Nanobody variants against the Chloroflexota UPF0235 protein AMJ37_00780

A glycine just past the end of a helix lay in the middle of the site on UPF0235 protein AMJ37_00780, from Chloroflexota. Having no side chain, it left the target's backbone open to an approaching nanobody.

Target sequence: MIERHANITVQVQPNARHSQALGFEDGILHVKIAAPPVKGKANRELVKFLSQLLGVSKGSITIERGLTGRRKVIAIAGLDRDQIIECIKRLGA

Starting nanobody: QVQLVESGGGVVQPGRSLRLSCAASGFTESPLWMGWYRQAPGKQRELVASIRLISGHTNYADSVKGRFTISRDNSKNTMYLQMNSLKPEDTAVYYCATNEVDLDTGEVEIHWGQGTQVTVSS

The predicted pose of the binder on its target:
């Protein structure tokens, strides 16, 4: 069987007090990340945050593009795109 | 408050099986998944298995795929981890865990049990 996977685009606001999923806007997941954008700290917190939000291991999450930018393409093994969208749509409802 | 109580840990020989249990209570409205983390000595705590509470879809870390199976019994609010073909590398404290997501802010909190020791040795 083929394992589920998804790519999502994430817009990151670093230096937040708390990490937060803000929702989808124009197909982009917006997040605040409680880490400075230096020495990979924001990237590590982003991976930790998504792991905790989605219930997948950190090893299932890869930043494929945008390692130094605020807009990132994230690959997630073990979930498809619809499952991720369903998770996020419950926010703010 | 969420309370998570693990049981079923122990000492076993390589190749044997164990079944962990987690009794859960005190949930608010918003848990998305329950799961198991483990922490070996000197290592960071890692998620090894999870189950989504509404759909029942499961996820596994690569290191345990094909050997571990997560399940739950909705009537008892109990989650299980069946651990087959155990290896010395599986030695760790195993924690039952769940998330709570604040649906207004999008903040996530992880709730942990006290942990149960699993030791796999000759």
């Amino acid at each position: 069987m083929i394992e589920r996977h998804a790519n999502i685009t994430v817009q990151v606001q670093p230096n937040a007090r708390h990490s937060q999923a803000l929702g989808f806007e124009d197909g982009i997941l917006h997040v605040k990340i409680a880490a400075p954008p230096v020495k990979g700290k924001a990237n590590r917190e982003l991976v930790k945050f998504l792991s905790q939000l989605l219930g997948v291991s950190k090893g299932s999450i890869t930043i494929e593009r945008g390692l130094t930018g605020r807009r990132k393409v994230i690959a997630i093994a073990g979930l498809d795109r619809d499952q991720i969208i369903e998770c996020i749509k419950r926010l703010g409802a | 408050q969420v309370q998570l109580v693990e049981s079923g840990g122990g000492v076993v020989q390589p190749g044997r099986s164990l079944r962990l249990s987690c009794a859960a209570s005190g949930f608010t409205e918003s848990p998305l998944w329950m799961g198991w983390y483990r922490q070996a000595p000197g290592k960071q705590r890692e998620l090894v298995a999870s189950i989504r509470l509404i759909s029942g879809h499961t996820n596994y870390a690569d290191s345990v795929k094909g050997r571990f199976t997560i399940s739950r019994d909705n009537s008892k609010n109990t989650m299980y981890l069946q651990m087959n073909s155990l290896k010395p590398e599986d030695t760790a404290v195993y924690y039952c865990a769940t998330n709570e997501v604040d649906l207004d802010t999008g903040e996530v909190e992880i709730h942990w049990g006290q942990g149960t020791q699993v030791t796999v040795s000759s």

All structures and binding outcomes here were computed, and none was checked by experiment.

In the starting model, the binder's Trp33, Ser50, Arg52 and Asn99 hydrogen-bonded to the target backbone from Gln52 to Gly55. CDR2 also reached target Arg4 and Gly78, while CDR3 lay along target His18, Gln20 and Ala21. Each mutant was compared with the parent sequence, meaning the best design up to that point.

Valine in place of Leu103, with arginine in place of Thr105, reduced predicted binding. In the parent's CDR3, Leu103 had rested on target Arg90 and shared a backbone hydrogen bond with Gly92, and the Thr105 backbone had bonded to target Gln20. The mutant could not be placed reliably, and neither replacement could be blamed alone.

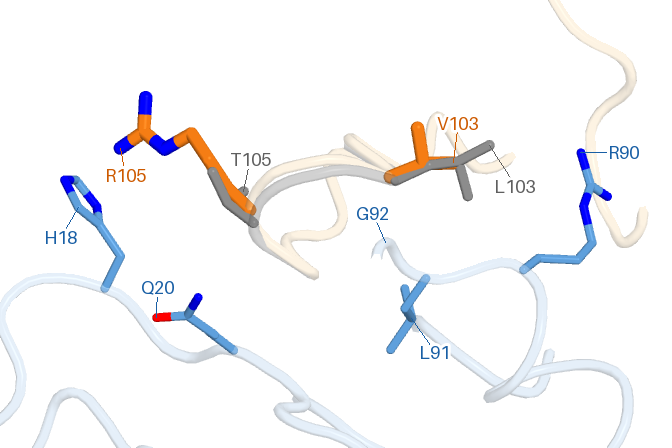
Valine and arginine in place of Leu103 and Thr105 near target Gln20, Arg90 and Gly92, with old side chains gray, new ones orange and target residues blue. Only one of the repeated predictions is pictured each time, with dashes for its possible hydrogen bonds; the text counts only contacts that most of the models share.

Threonine in place of Trp33 was predicted to weaken binding greatly. The CDR1 tryptophan had covered target Gln52 and Gly55 and hydrogen-bonded to the Gln52 backbone, and without it no dependable pose emerged. Threonine was probably too short to match an indole, which offers a broad face and a hydrogen-bond donor together.

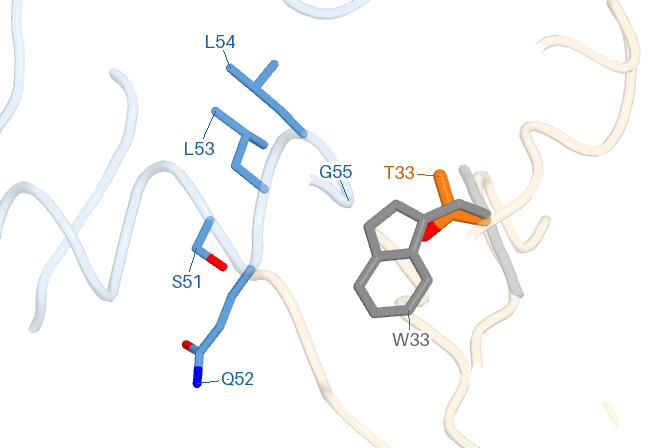
Threonine in place of Trp33, laid onto the parent's pose beside target Ser51 to Gly55.

With isoleucine in place of Glu107, predicted binding was essentially unchanged, and the parent was kept. Both side chains lay against target His18 and Gln20, suggesting that this CDR3 position did not need a charge.

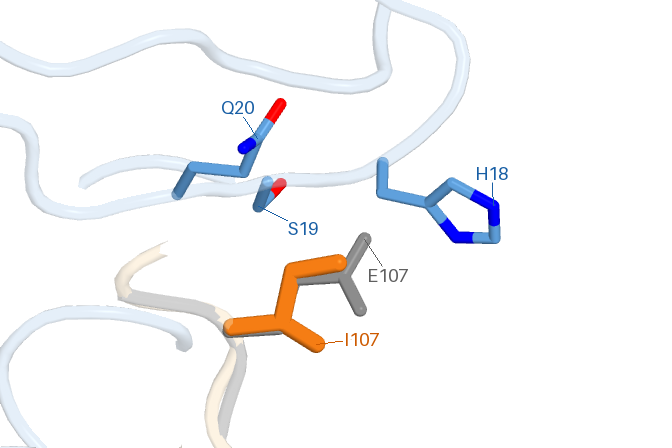
Isoleucine in place of Glu107, with target His18, Ser19 and Gln20.

Leucine in place of Arg52 improved predicted binding and was carried forward. The CDR2 arginine had hydrogen-bonded to the backbone of target Leu54, whereas leucine settled against Cys87 on a target helix. Among nearby shifts, binder Trp33 gained packing with target Leu54, and binder Ile54 with target Arg90. This largely nonpolar spot seemed to suit a compact hydrocarbon better than a charged group.

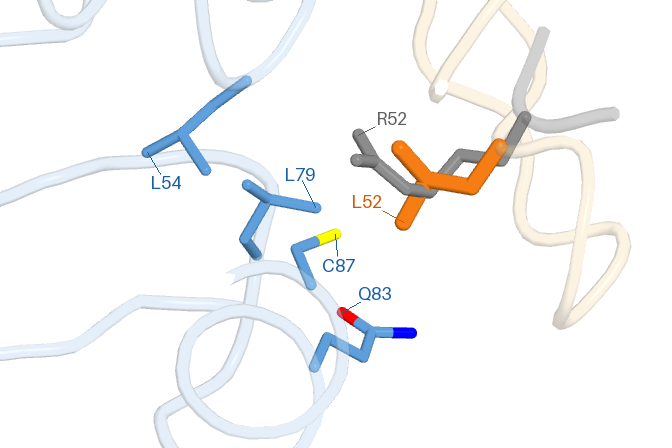
Leucine in place of Arg52, among target Leu54, Leu79, Gln83 and Cys87.

The mutant with phenylalanine in place of Leu32 and proline in place of Val101 was expected to be a weaker binder. Phenylalanine kept leucine's contact with target Cys87, and proline, like valine, only grazed target Leu91. Binder Asn99, however, lost its bond to the target Gln52 backbone. Proline may have distorted CDR3, though its effect was not isolated.

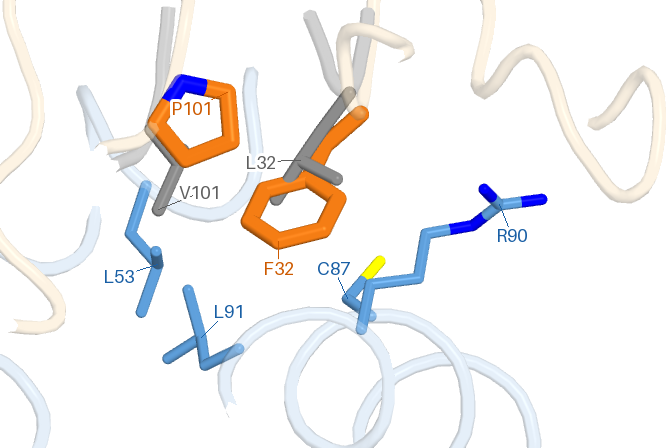
Phenylalanine and proline in place of Leu32 and Val101, near target Leu53, Cys87 and Leu91.

Phenylalanine in place of Leu52, together with glycine in place of Val101, sharply reduced predicted binding. Leucine had sat against target Cys87 and valine had brushed target Leu53 and Leu91, but the mutant's position was uncertain. The ring may have crowded the site, the glycine may have loosened CDR3, or both.

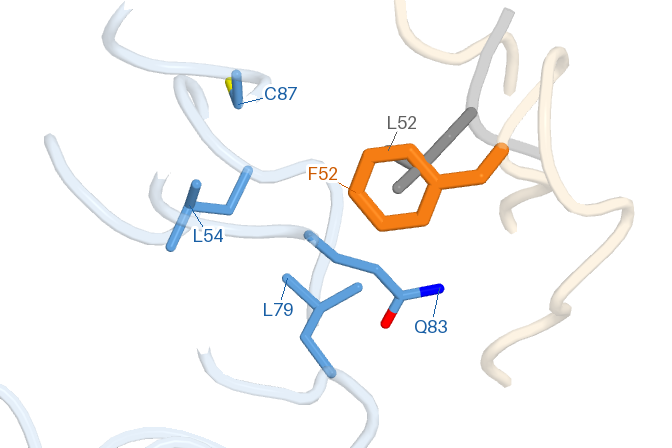
Phenylalanine in place of Leu52, with target Leu54, Leu79, Gln83 and Cys87.

Aspartate in place of Ser55 was predicted to strengthen binding, and it joined Leu52 in the parent sequence. The CDR2 serine had scarcely reached target Glu86. Aspartate hydrogen-bonded to target Gln83, taking over that role from binder His57, while binder Leu52 gained packing on the same glutamine. A carboxylate readily accepts a hydrogen bond from an amide, which plausibly accounted for the gain.

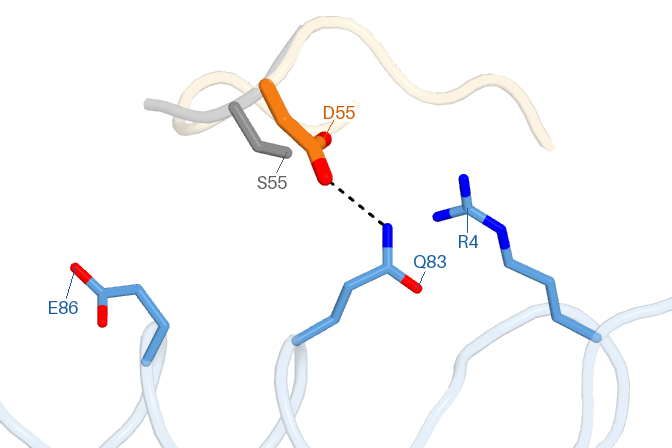
Aspartate in place of Ser55, near target Arg4, Gln83 and Glu86.

Glutamine in place of His57 gave what was expected to be a weaker binder. It preserved histidine's contacts with target Arg4 and the Gly78 backbone, and added others with Leu79 and Gln83. Yet binder Asn59 lost its bond to target Gly78, and binder Leu52 came away from target Gln83. The added contacts apparently came at the expense of their CDR2 neighbours.

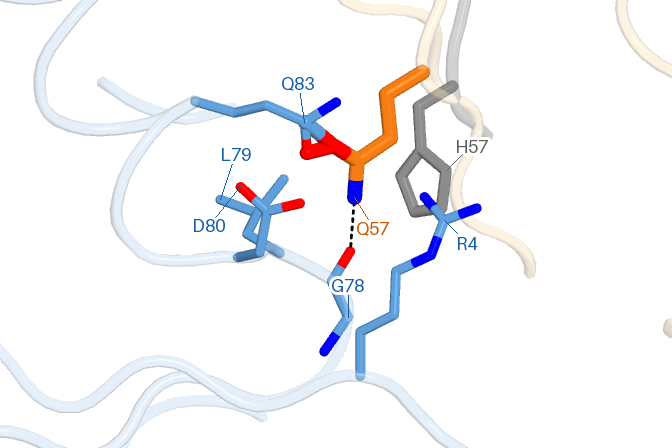
Glutamine in place of His57, beside target Arg4, Gly78, Leu79 and Gln83.

Methionine in place of Leu32 left predicted binding about the same and was not retained. It touched target Leu53 and Cys87 as leucine had, though no longer Arg90. Either aliphatic side chain seemed adequate at this CDR1 position.

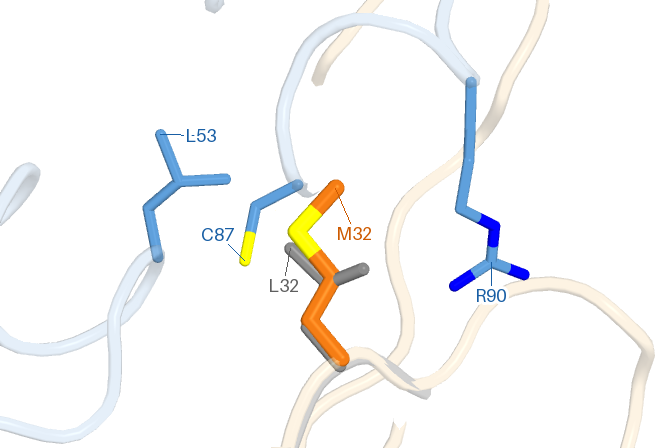
Methionine in place of Leu32, with target Leu53, Cys87 and Arg90.

With serine in place of Gly106, predicted binding was reduced. Glycine had formed a backbone-to-backbone hydrogen bond with target Ala21, whereas serine merely skimmed Gln20 and Ala21. Binder Leu103 also lost its hold on target Arg90 and Gly92. Glycine allows backbone angles that other residues resist, and the loop may have relied on them.

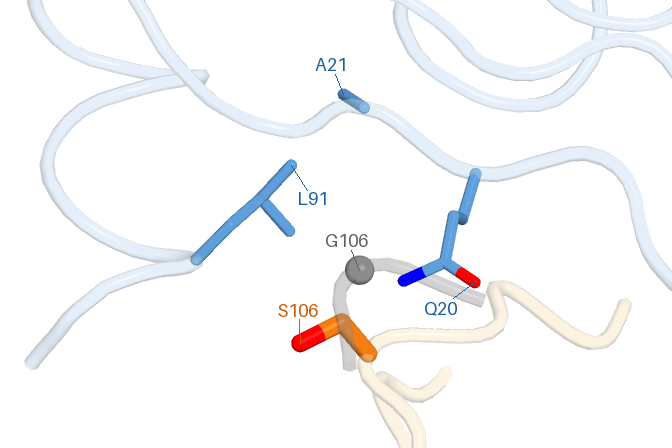
Serine in place of Gly106, near target Gln20, Ala21 and Leu91.

Glutamine in place of Ile110 was predicted to weaken binding. It lay against target Gln52, as the CDR3 isoleucine had, and even added a hydrogen bond to it, while the binder's Glu29 backbone lost one to target Arg90. The new bond may not have repaid the cost of stripping water from an amide.

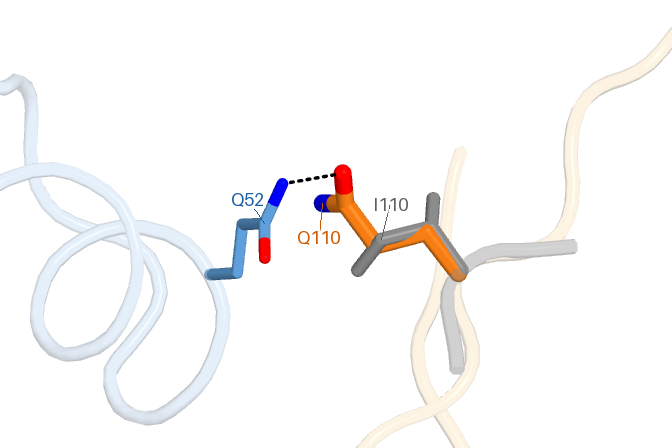
Glutamine in place of Ile110, beside target Gln52.

Tyrosine in place of Glu107 lowered predicted binding. The ring met target His18 and Gln20 just as glutamate had, and only the bond between binder Glu29 and target Arg90 disappeared. The local contacts did not explain the decline.

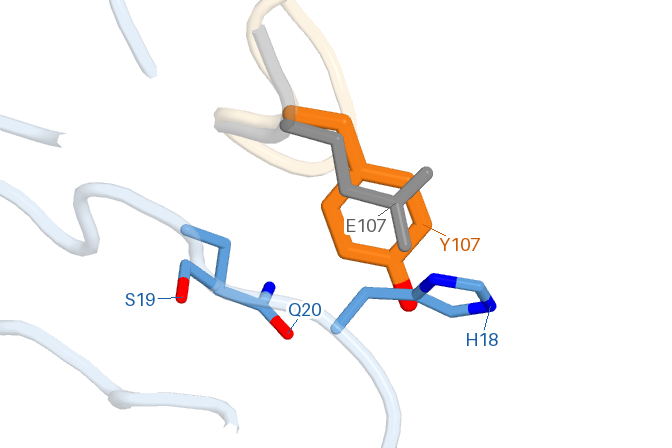
Tyrosine in place of Glu107, with target His18, Ser19 and Gln20.

A mutant combining threonine in place of Asn99 with tyrosine in place of Glu107 was expected to be a much weaker binder. Asparagine had hydrogen-bonded to the backbone of target Gln52 and Leu53, which threonine hardly reached. Tyrosine met only target His18, and bonds to target Gly78 and Gly92 also went. Since tyrosine alone had cost less, losing the asparagine probably added to the damage.

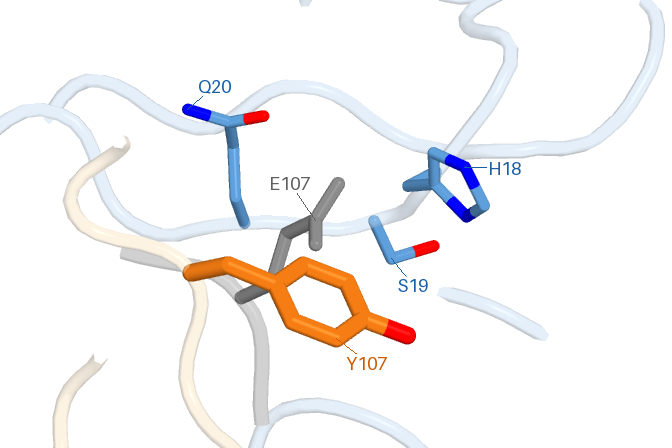
Tyrosine in place of Glu107 in the double mutant, near target His18, Ser19 and Gln20.

Asparagine in place of Pro31 and alanine in place of Thr58 together improved predicted binding, and both entered the parent sequence. The CDR1 proline's backbone had bonded to target Arg90, but asparagine made no lasting target contact, nor did either residue at CDR2 position 58. Binder Asn59 gained packing on target Val56, while binder Leu32 left target Leu53. These shifts offered no clear explanation, and neither replacement could be credited separately.

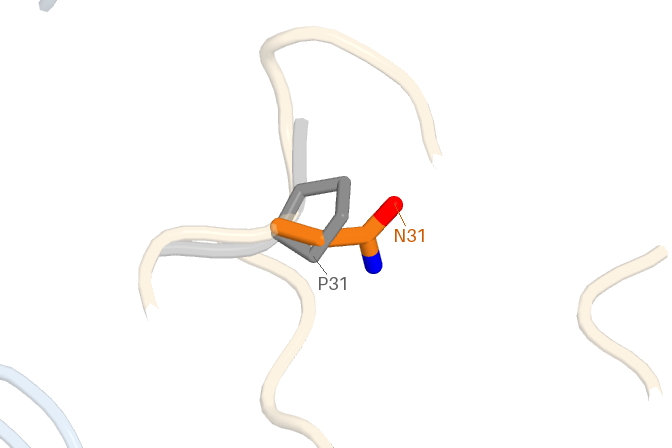
Asparagine in place of Pro31, with no target residue close enough to be drawn.

For glutamine in place of Glu107, predicted binding was effectively unchanged, so glutamate stayed. Glutamine gave up a hydrogen bond to target His18 but still rested on His18 and Gln20, which suggested that the bond contributed little.

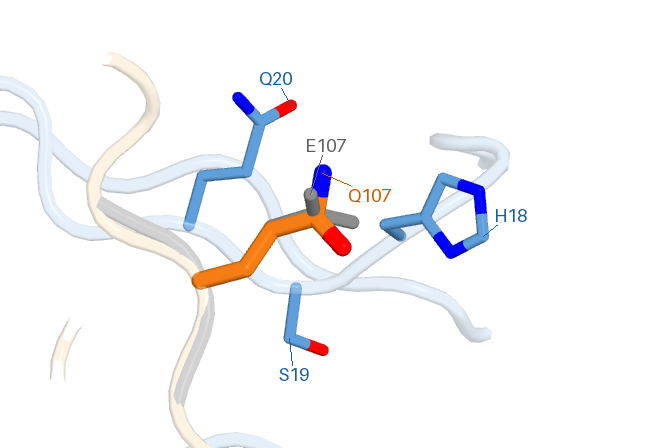
Glutamine in place of Glu107, beside target His18, Ser19 and Gln20.

Tyrosine in place of Asn59, paired with alanine in place of Gly106, was predicted to weaken binding. Tyrosine exchanged the bond to the target Gly78 backbone for bonds to Ser57 and Ser60. Alanine touched target Gln20 and Ala21 but lacked glycine's backbone bond, and binder Leu103 lost its bond to target Gly92. This echoed serine at position 106, although tyrosine's share remained unknown.

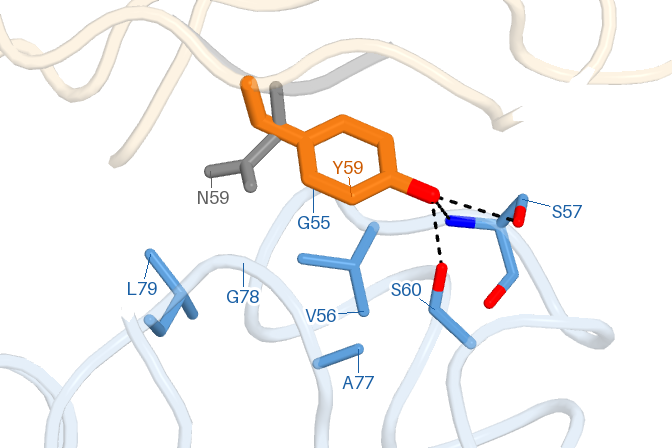
Tyrosine in place of Asn59, near target Val56, Ser57, Ser60 and Gly78.

Proline in place of Glu107 reduced predicted binding. It kept packing on target His18 but lost the hydrogen bond there and the contact with Gln20. The backbone bonds from binder Gly106 to target Ala21 and from binder Leu103 to target Gly92 both vanished, probably because the rigid ring reshaped CDR3.

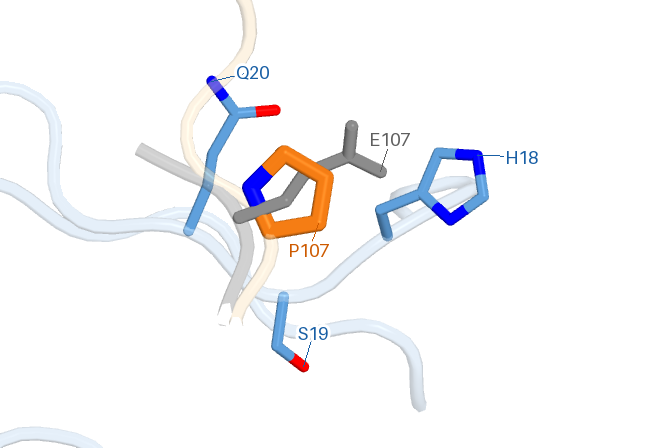
Proline in place of Glu107, with target His18, Ser19 and Gln20.

The best design overall carried asparagine in place of Pro31, leucine in place of Arg52, aspartate in place of Ser55 and alanine in place of Thr58. Its interface was modelled with confidence, and it was expected to be a far stronger binder than the starting nanobody.

Final nanobody: QVQLVESGGGVVQPGRSLRLSCAASGFTESNLWMGWYRQAPGKQRELVASILLIDGHANYADSVKGRFTISRDNSKNTMYLQMNSLKPEDTAVYYCATNEVDLDTGEVEIHWGQGTQVTVSS

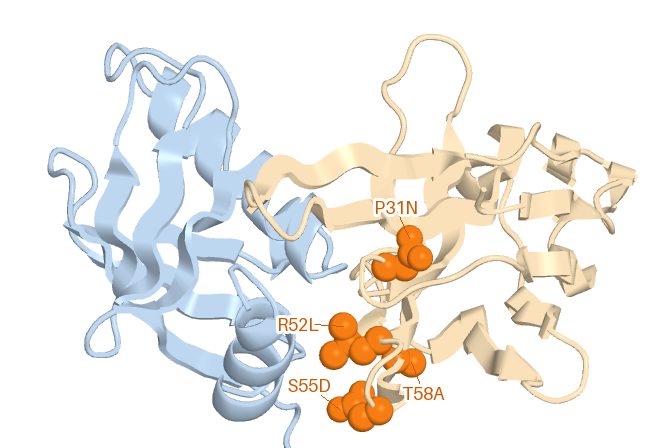
The whole final complex, with the target pale blue, the binder pale orange and side chains that differ from the start as orange spheres.

The predictions favored a binder that hydrogen-bonded to the target's exposed backbone, using Trp33, Ser50 and Asn99 along target Gln52 to Gly55, and His57 and Asn59 at target Gly78. Around these bonds they favored moderately sized nonpolar side chains: leucine at binder position 52 and leucine or methionine at 32 against target Cys87, and isoleucine at 110 against target Gln52. Aspartate at 55 suited target Gln83, and the binder's Asn31 and Ala58 were favored as a pair. Binder Leu47, Lys65 and Val108 also contacted the target but were never varied.

In CDR3, the models preferred glycine at 106, with the loop's backbone bonds to target Ala21 and Gly92 intact. Binder position 107 accepted glutamate, glutamine or isoleucine, but fared worse with tyrosine or proline. The predictions also argued against a small residue like threonine at 33, arginine at 52 and glutamine at 57 or 110. Phenylalanine at 52 and threonine at 99 were suspect too, though each was seen only in a double mutant.